# Mutating a minibinder against an excisionase-family DNA-binding protein

Target, from Pseudonocardiaceae: MSTTLDQRTVLPPDESELREELERLADVLHARTVDRPLTRVARLVGPDGGQVELPEELYQLLLQVVDDLNNGLAVVIQPSNAVLTTQEAADLLHISRPTLVKLLERGEIEYHKVGRHRRIYLRDVLEYDERVRHEREAALDEMARESAHDGTSDRMTGFISTR

Starting binder, 66 residues: SSEEMRRLMEEAAALALAVALIMRALGFPPGQPWAMEVEDKRTGDEATAEFVVNEDGSISIRVRPN

In silico complex, binder last:
């Protein structure tokens, strides 16, 4: 299952000429905080001459790819409908597989069964992860207000032991 | 202006490079000619970045105003 998805990682180029070109082009991307993208339209033209206008979200995604690669980050491209095993979903959420199975059984993450195997869309995992992240931040903020930290003053209202 | 056209050409090149790198990583057939056209609706300026992922994995990009 994951072998095709593993081939969808884009690495920063090793070639010195492409690295230099990437650095030069990244300066254009840093100027994008000026509201130029609203007036720009991009079209991808294929070998047969067919054209597709890029939706604004794809336009911005491609510019982000250039910036991330220039910063030395790998970019992993997966469709939102990518299918994960329970172990892969658990790894992504940083929880145990049994804990993930409980979430699936409670209906907190959508899944499908094929025989005895549970298949989870990446999109559904990411939606759950975002929800939990918001809930965790809110809970930690409340705990910080209710508790004094050992050896800290009340002025440390924004300090939370997170990791 | 020439500065605005230069920036448009650079943006077309950036998009082309991003797409070329993605196509290379995904194993798209090499040697096929592609292009990224970018238009600035405010000025009517347009630029094209033609690109190819070569058989050896290198990437060729050529940028021009329209």
């Amino acid at each position: 299952m994951s072998t095709t998805l593993d081939q969808r990682t884009v690495l920063p180029p090793d070639e010195s000429e492409l690295r230099e070109e990437l650095e030069r082009l990244a300066d254009v991307l840093h100027a994008r905080t000026v509201d130029r993208p609203l007036t720009r339209v991009a079209r991808l033209v294929g070998p047969d001459g067919g054209q597709v206008e890029l939706p604004e979200e794809l336009y911005q995604l491609l510019l982000q790819v250039v910036d991330d690669l220039n910063n030395g980050l790998a970019v992993v491209i997966q469709p939102s409908n990518a299918v994960l095993t329970t172990q892969e979903a658990a790894d992504l959420l940083h929880i145990s597989r049994p804990t993930l199975v409980k979430l699936l059984e409670r209906g907190e993450i959508e899944y499908h069964k094929v025989g005895r195997h549970r298949r989870i869309y990446l999109r559904d995992v990411l939606e759950y992860d975002e929800r939990v992240r918001h809930e965790r931040e809110a809970a930690l903020d409340e705990m910080a207000r209710e508790s004094a930290h050992d050896g800290t003053s009340d002025r440390m209202t924004g300090f939370i032991s997170t990791r | 202006s020439s500065e605005e056209m230069r920036r448009l050409m650079e943006e077309a090149a950036a998009l082309a490079l991003a797409v070329a790198l993605i196509m290379r990583a995904l194993g798209f057939p090499p040697g096929q000619p592609w292009a990224m056209e970018v238009e600035d609706k405010r000025t009517g300026d347009e630029a094209t970045a033609e690109f190819v992922v070569n058989e050896d994995g290198s990437i060729s990009i050529r940028v021009r105003p329209n």

The binder's first helix lies against a largely hydrophobic target surface that includes L22, L25, Y59 and L62. Its first strand pairs with the target strand around V41 to V45.

All structures and effects on binding here are computational predictions, not measurements. Each mutant is compared with the parent sequence, the best design so far.

## R42L

Binder R42, in a loop, rests against target T39. If R42L is made, the binder is predicted to bind about equally well. Leucine keeps the contact, which apparently needs no charge. The parent sequence stays.

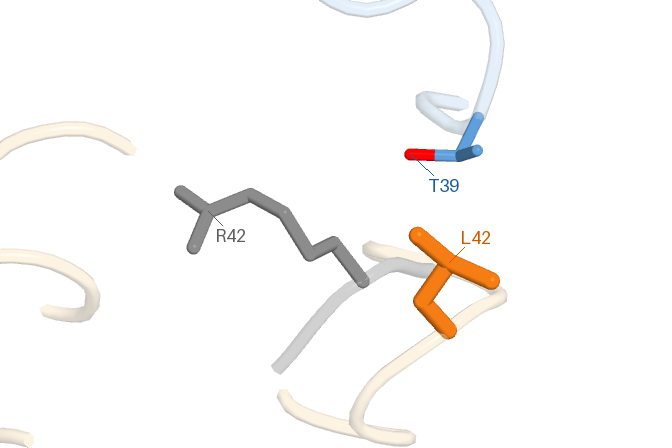
R42L beside target T39, with the old side chain gray, the new one orange and target residues blue. Dashes in these pictures mark polar contacts in a single prediction; only those that persist from model to model count as bonds in the text.

## E46N

Binder E46, on the second strand, forms a salt bridge with target R43. E46N leaves predicted binding essentially unchanged and is not kept. Asparagine makes no lasting contact, and binder E37 leaves target V45. The bridge may be redundant, since other binder glutamates also reach R43.

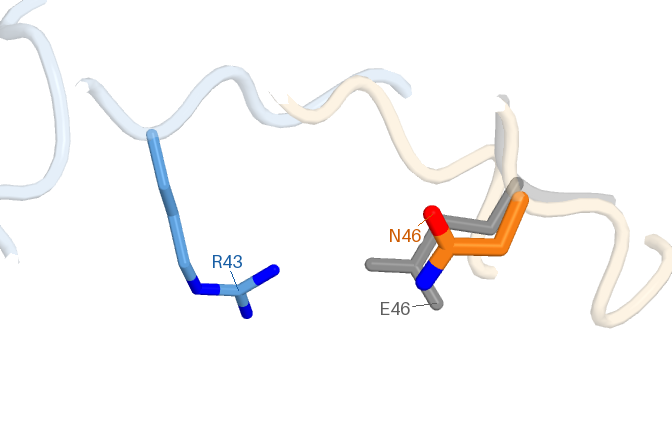
E46N with target R43.

## P33K

Binder P33 sits in a loop against target P47. Here's what P33K does: it keeps predicted affinity about level. Lysine only grazes target G46 and P47, suggesting that the proline contact contributes little. P33 stays.

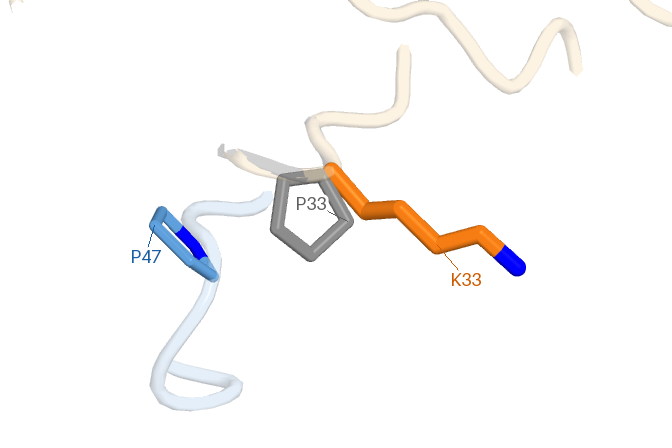
P33K with target P47.

## R24N

Binder R24, in the first helix, pairs with target E15. The R24N variant shows roughly unchanged binding in the model. The salt bridge disappears, as does binder I59's contact with target L18, so both seem dispensable. The mutation is dropped.

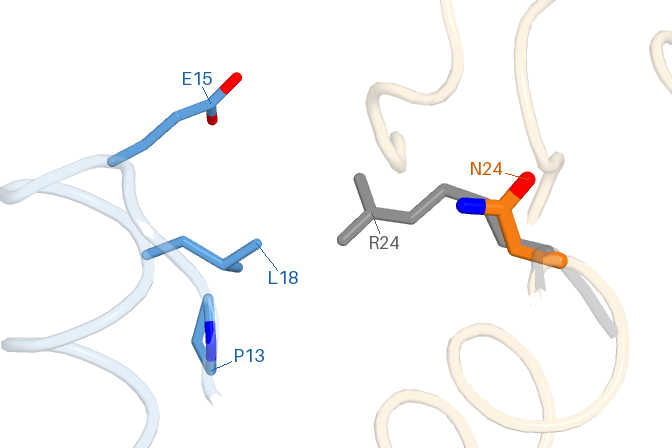
R24N with target P13, E15 and L18.

## R7W

Binder R7, early in the same helix, has no consistent target partner. Put simply, R7W is predicted to make the binder stick more tightly. Tryptophan lies against target R32 and R36, where its broad ring probably suits arginines better than another positive charge does. It joins the parent sequence.

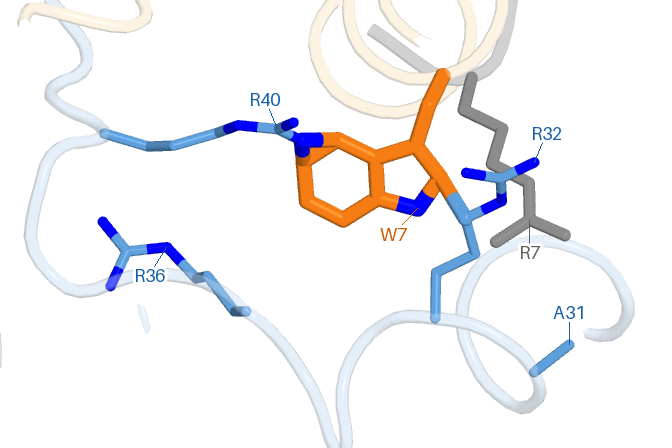
R7W with target A31, R32, R36 and R40.

## L15P

Binder L15, mid-helix, touches target Y59, L62 and L63. In the L15P variant, the binder's predicted hold is stronger, and the mutation is kept. Proline retains Y59 and L62, and binder V38 gains target A42. Binder E11 trades its earlier contacts with Y59 for a backbone hydrogen bond. Proline usually strains helices, but having no amide hydrogen, it may free the carbonyl one turn back for that bond.

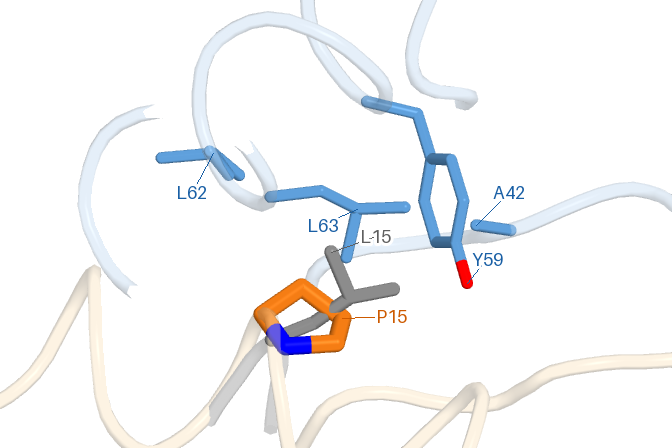
L15P with target A42, Y59, L62 and L63.

## A14F+K41F

Binder A14, in the helix, touches target L25 and L29. Binder K41, in a loop, touches target V41 and makes a backbone hydrogen bond with T39. If A14F+K41F is made, the binder is expected to bind far worse. F14 adds target V28 and L63, F41 keeps lysine's contacts, and binder A35 loses its packing against target V45. Crowding at 14 is plausible, but the two effects cannot be separated. Neither mutation is kept.

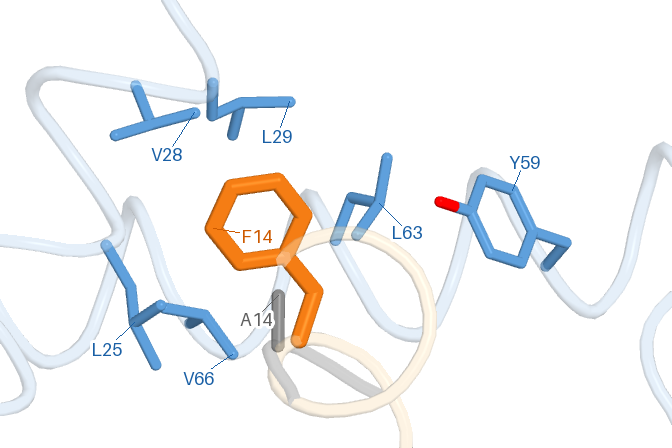
A14F with target L25, V28, L29, Y59, L63 and V66.

## R42K

Binder R42 still leans on target T39. R42K leaves computed binding about where it was. Lysine makes the same contact, as leucine did, suggesting a tolerant position. The parent sequence stays.

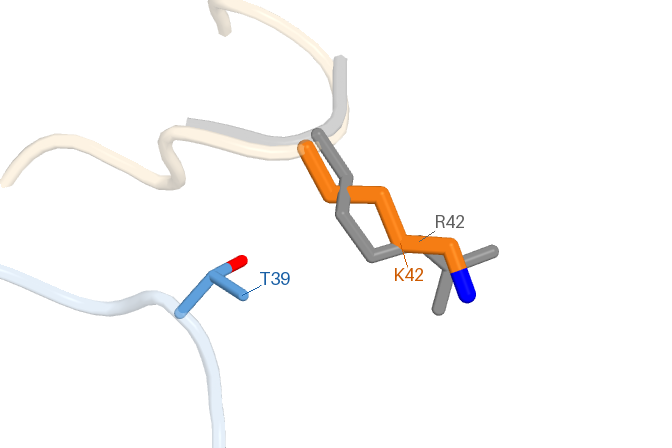
R42K with target T39.

## A18R

Binder A18 faces target L62 and V65 from the helix. Here's what A18R does: it sharply lowers predicted affinity. The binder can no longer be placed reliably, likely because a long, charged side chain cannot fit among these hydrophobic residues. Alanine stays.

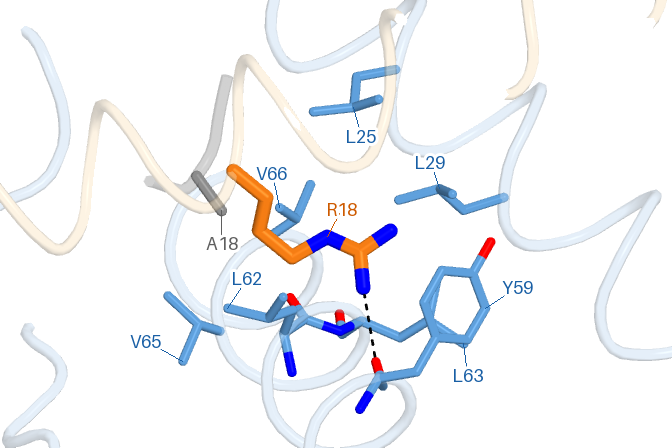
A18R with target L25, L29, Y59, L62, L63, V65 and V66.

## E10D+L26A

In the helix, binder E10 forms a salt bridge with target R24 and touches V28, while binder L26 meets target R8. The E10D+L26A variant shows better predicted binding, and both mutations carry forward. D10 keeps glutamate's partners and adds target L25, while A26 merely brushes target Q7. Binder L21 and I22 gain target P13 and V10, respectively, although some packing against target R40 and L25 is lost elsewhere. Shorter side chains may let the helix resettle, but neither mutation can be credited alone.

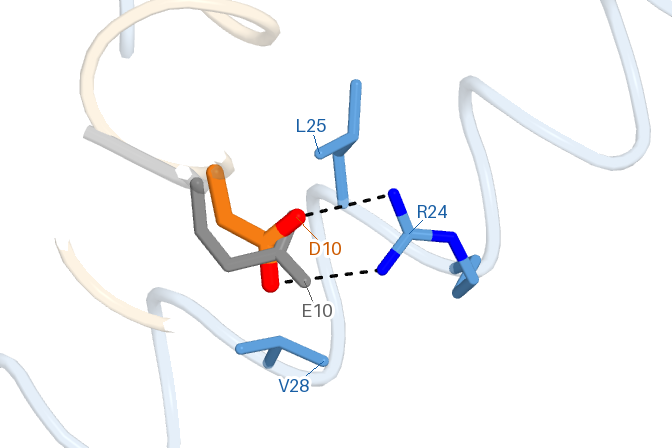
E10D with target R24, L25 and V28.

## E37F

Binder E37, on the first strand, touches target V45 and forms a backbone hydrogen bond with R43. Put simply, E37F is predicted to make the binder stick about as before. Phenylalanine keeps that bond and lies against R43, while several other contacts lapse, including binder E39's salt bridge to R43. The backbone pairing probably matters most here. E37 stays.

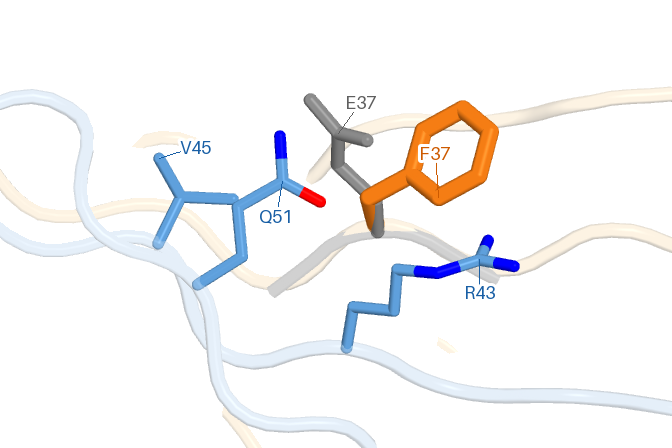
E37F with target R43, V45 and Q51.

## E11I

Binder E11, in the helix, lies against target R40 in a salt bridge, and its backbone bonds to target Y59. In the E11I variant, the modelled hold is stronger. Isoleucine keeps the backbone bond and meets target V34, while binder W7 exchanges target L29 for T33 and V34. This nonpolar cluster seems to outweigh the lost bridge. I11 enters the parent sequence.

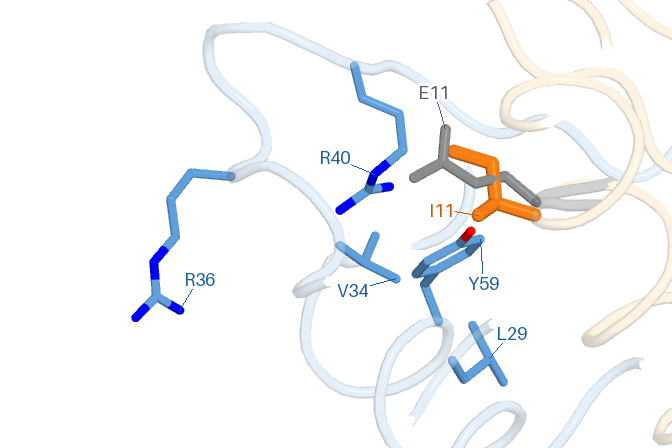
E11I with target L29, V34, R36, R40 and Y59.

## A35E

Binder A35, on the first strand, meets target V45 through both packing and a backbone hydrogen bond. If A35E is made, the binder is predicted to bind much worse, so alanine stays. Both interactions survive, and binder L21 loses target P13. The contacts hardly explain so large a drop, though a charge beside valine may be costly.

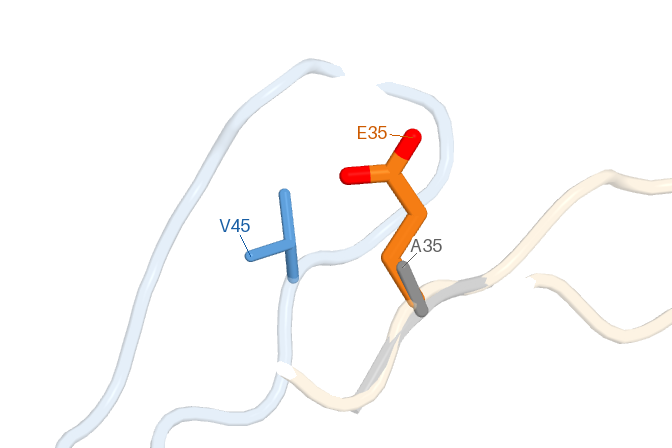
A35E with target V45.

## W7R

Binder W7 now touches target V28, R32, T33 and V34. W7R weakens predicted binding. Arginine again finds no stable partner, and binder E4 loses its salt bridge to target R32. New contacts from binder I11 and A14 apparently cannot replace the ring, so tryptophan stays.

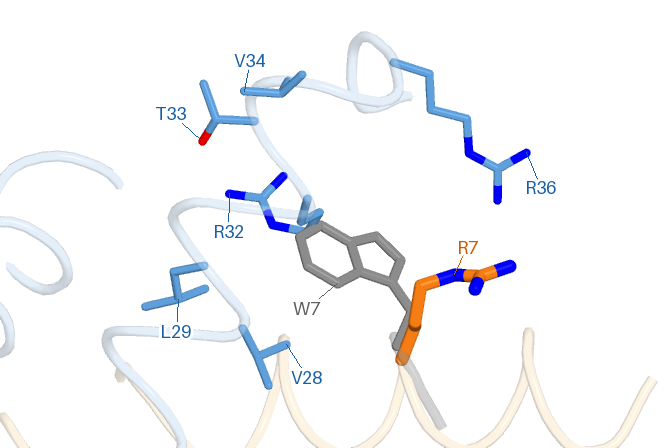
W7R with target V28, L29, R32, T33, V34 and R36.

## R42K revisited

Binder R42 now forms a salt bridge with target D35 besides touching T39. Here's what R42K does in this setting: it keeps predicted affinity roughly unchanged. Lysine retains only T39, so the bridge seems to add little. The parent sequence stays.

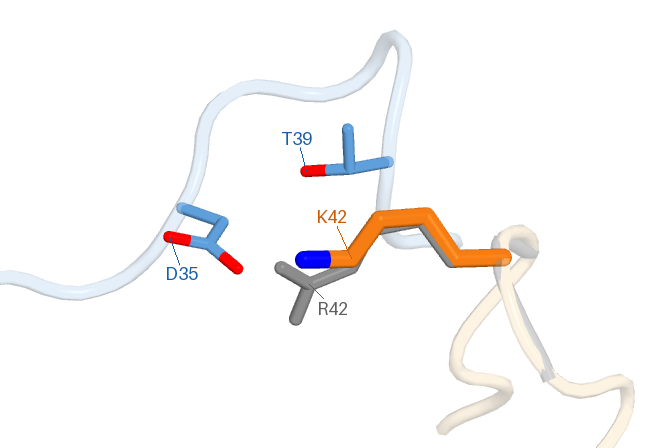
R42K with target D35 and T39.

## L21R+E39Y

Binder L21, in the helix, touches target P13. Binder E39, on the first strand, has a backbone hydrogen bond to target V41 and a salt bridge to R43. The L21R+E39Y variant shows far poorer predicted binding, and no dependable bound arrangement emerges. Charge at a nonpolar contact may be responsible, but tyrosine's share is unknown. Both mutations are dropped.

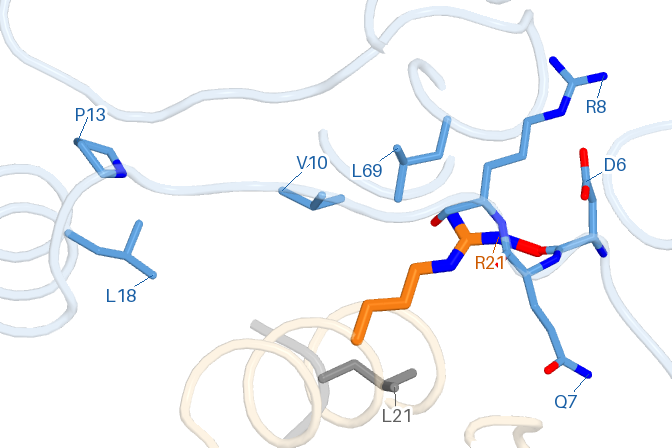
L21R with target D6, Q7, R8, V10, P13, L18 and L69.

## A14V

Binder A14 now touches target L25. Put simply, A14V is expected to make the binder stick less tightly. Valine also reaches target L29, L63 and V66, but binder W7 loses target T33 and binder L21 loses target P13. As with phenylalanine, extra bulk may shift the helix. Alanine stays.

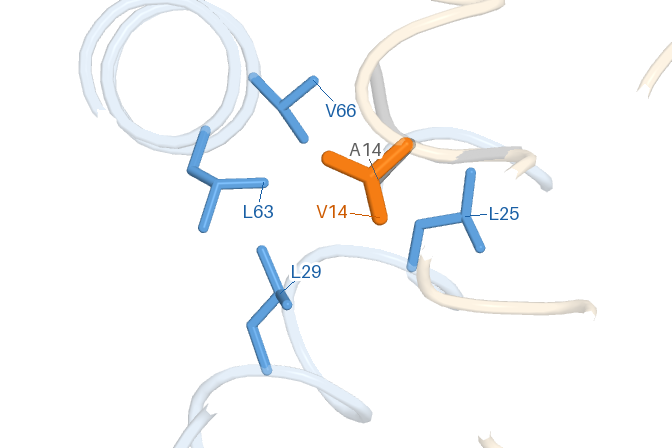
A14V with target L25, L29, L63 and V66.

## D10V

Binder D10 pairs with target R24 and touches L25 and V28. In the D10V variant, the predicted hold is much weaker. Valine adds target L29 but forfeits the salt bridge. Both glutamate and aspartate made that bridge, which suggests the negative charge matters. D10 stays.

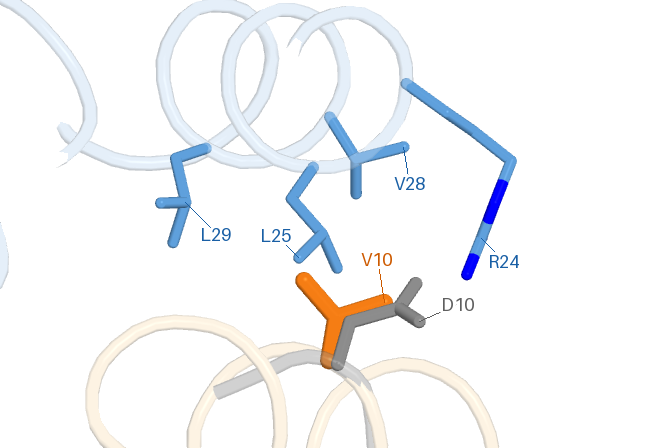
D10V with target R24, L25, V28 and L29.

## L17F+I22V

In the helix, binder L17 touches target L22, and binder I22 touches target V10. If L17F+I22V is made, the binder is predicted to bind worse. F17 adds target L18 and L25, and V22 keeps V10. The contacts neither explain the decline nor single out a mutation, and neither is kept.

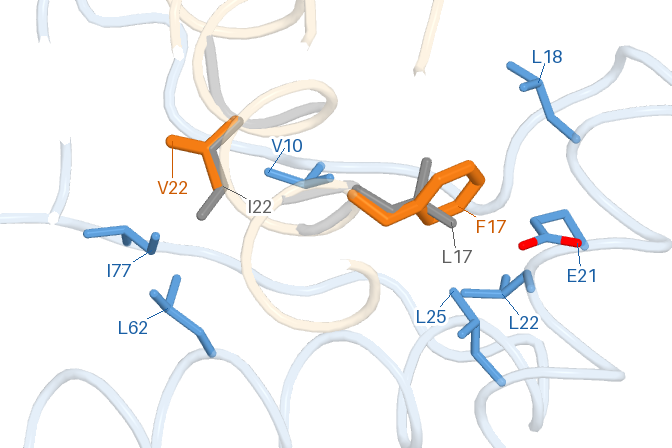
L17F+I22V with target V10, L18, E21, L22, L25, L62 and I77.

## The final design

The best design is R7W+E10D+E11I+L15P+L26A. It is predicted to bind far better than the start, with a confidently modelled interface.

Final binder: SSEEMRWLMDIAAAPALAVALIMRAAGFPPGQPWAMEVEDKRTGDEATAEFVVNEDGSISIRVRPN

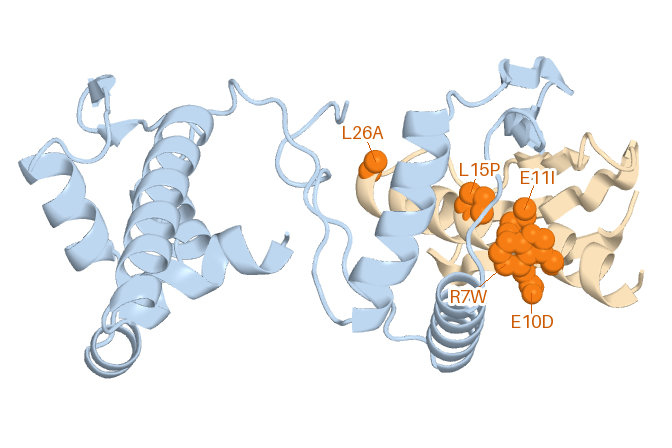
The final complex, with the target pale blue, the binder pale orange and the mutated side chains as orange spheres.

## What this target wants

The predictions favor a closely fitting helix beside a paired strand. On the binder's helix, they favor tryptophan at 7 and isoleucine at 11 around target V34, and an acid at 10 facing target R24. Alanines suit 14 and 18, against target L25, L62 and V65. Proline beats leucine at 15, perhaps by letting the backbone bond to target Y59. Nonpolar residues at 17, 21 and 22 extend the interface, although changes there were tested only in pairs.

Binder positions 35, 37, 39 and 41 supply backbone hydrogen bonds along the target strand, with alanine favored over glutamate at 35. Positions 24, 33, 37, 42 and 46 tolerate the substitutions tried.

The predictions argue against bulk at binder position 14, a large charged residue at 18 or 35, and removing the acid at 10. Extra contacts alone are a poor guide, since several mutants touch more target residues yet are predicted to bind worse.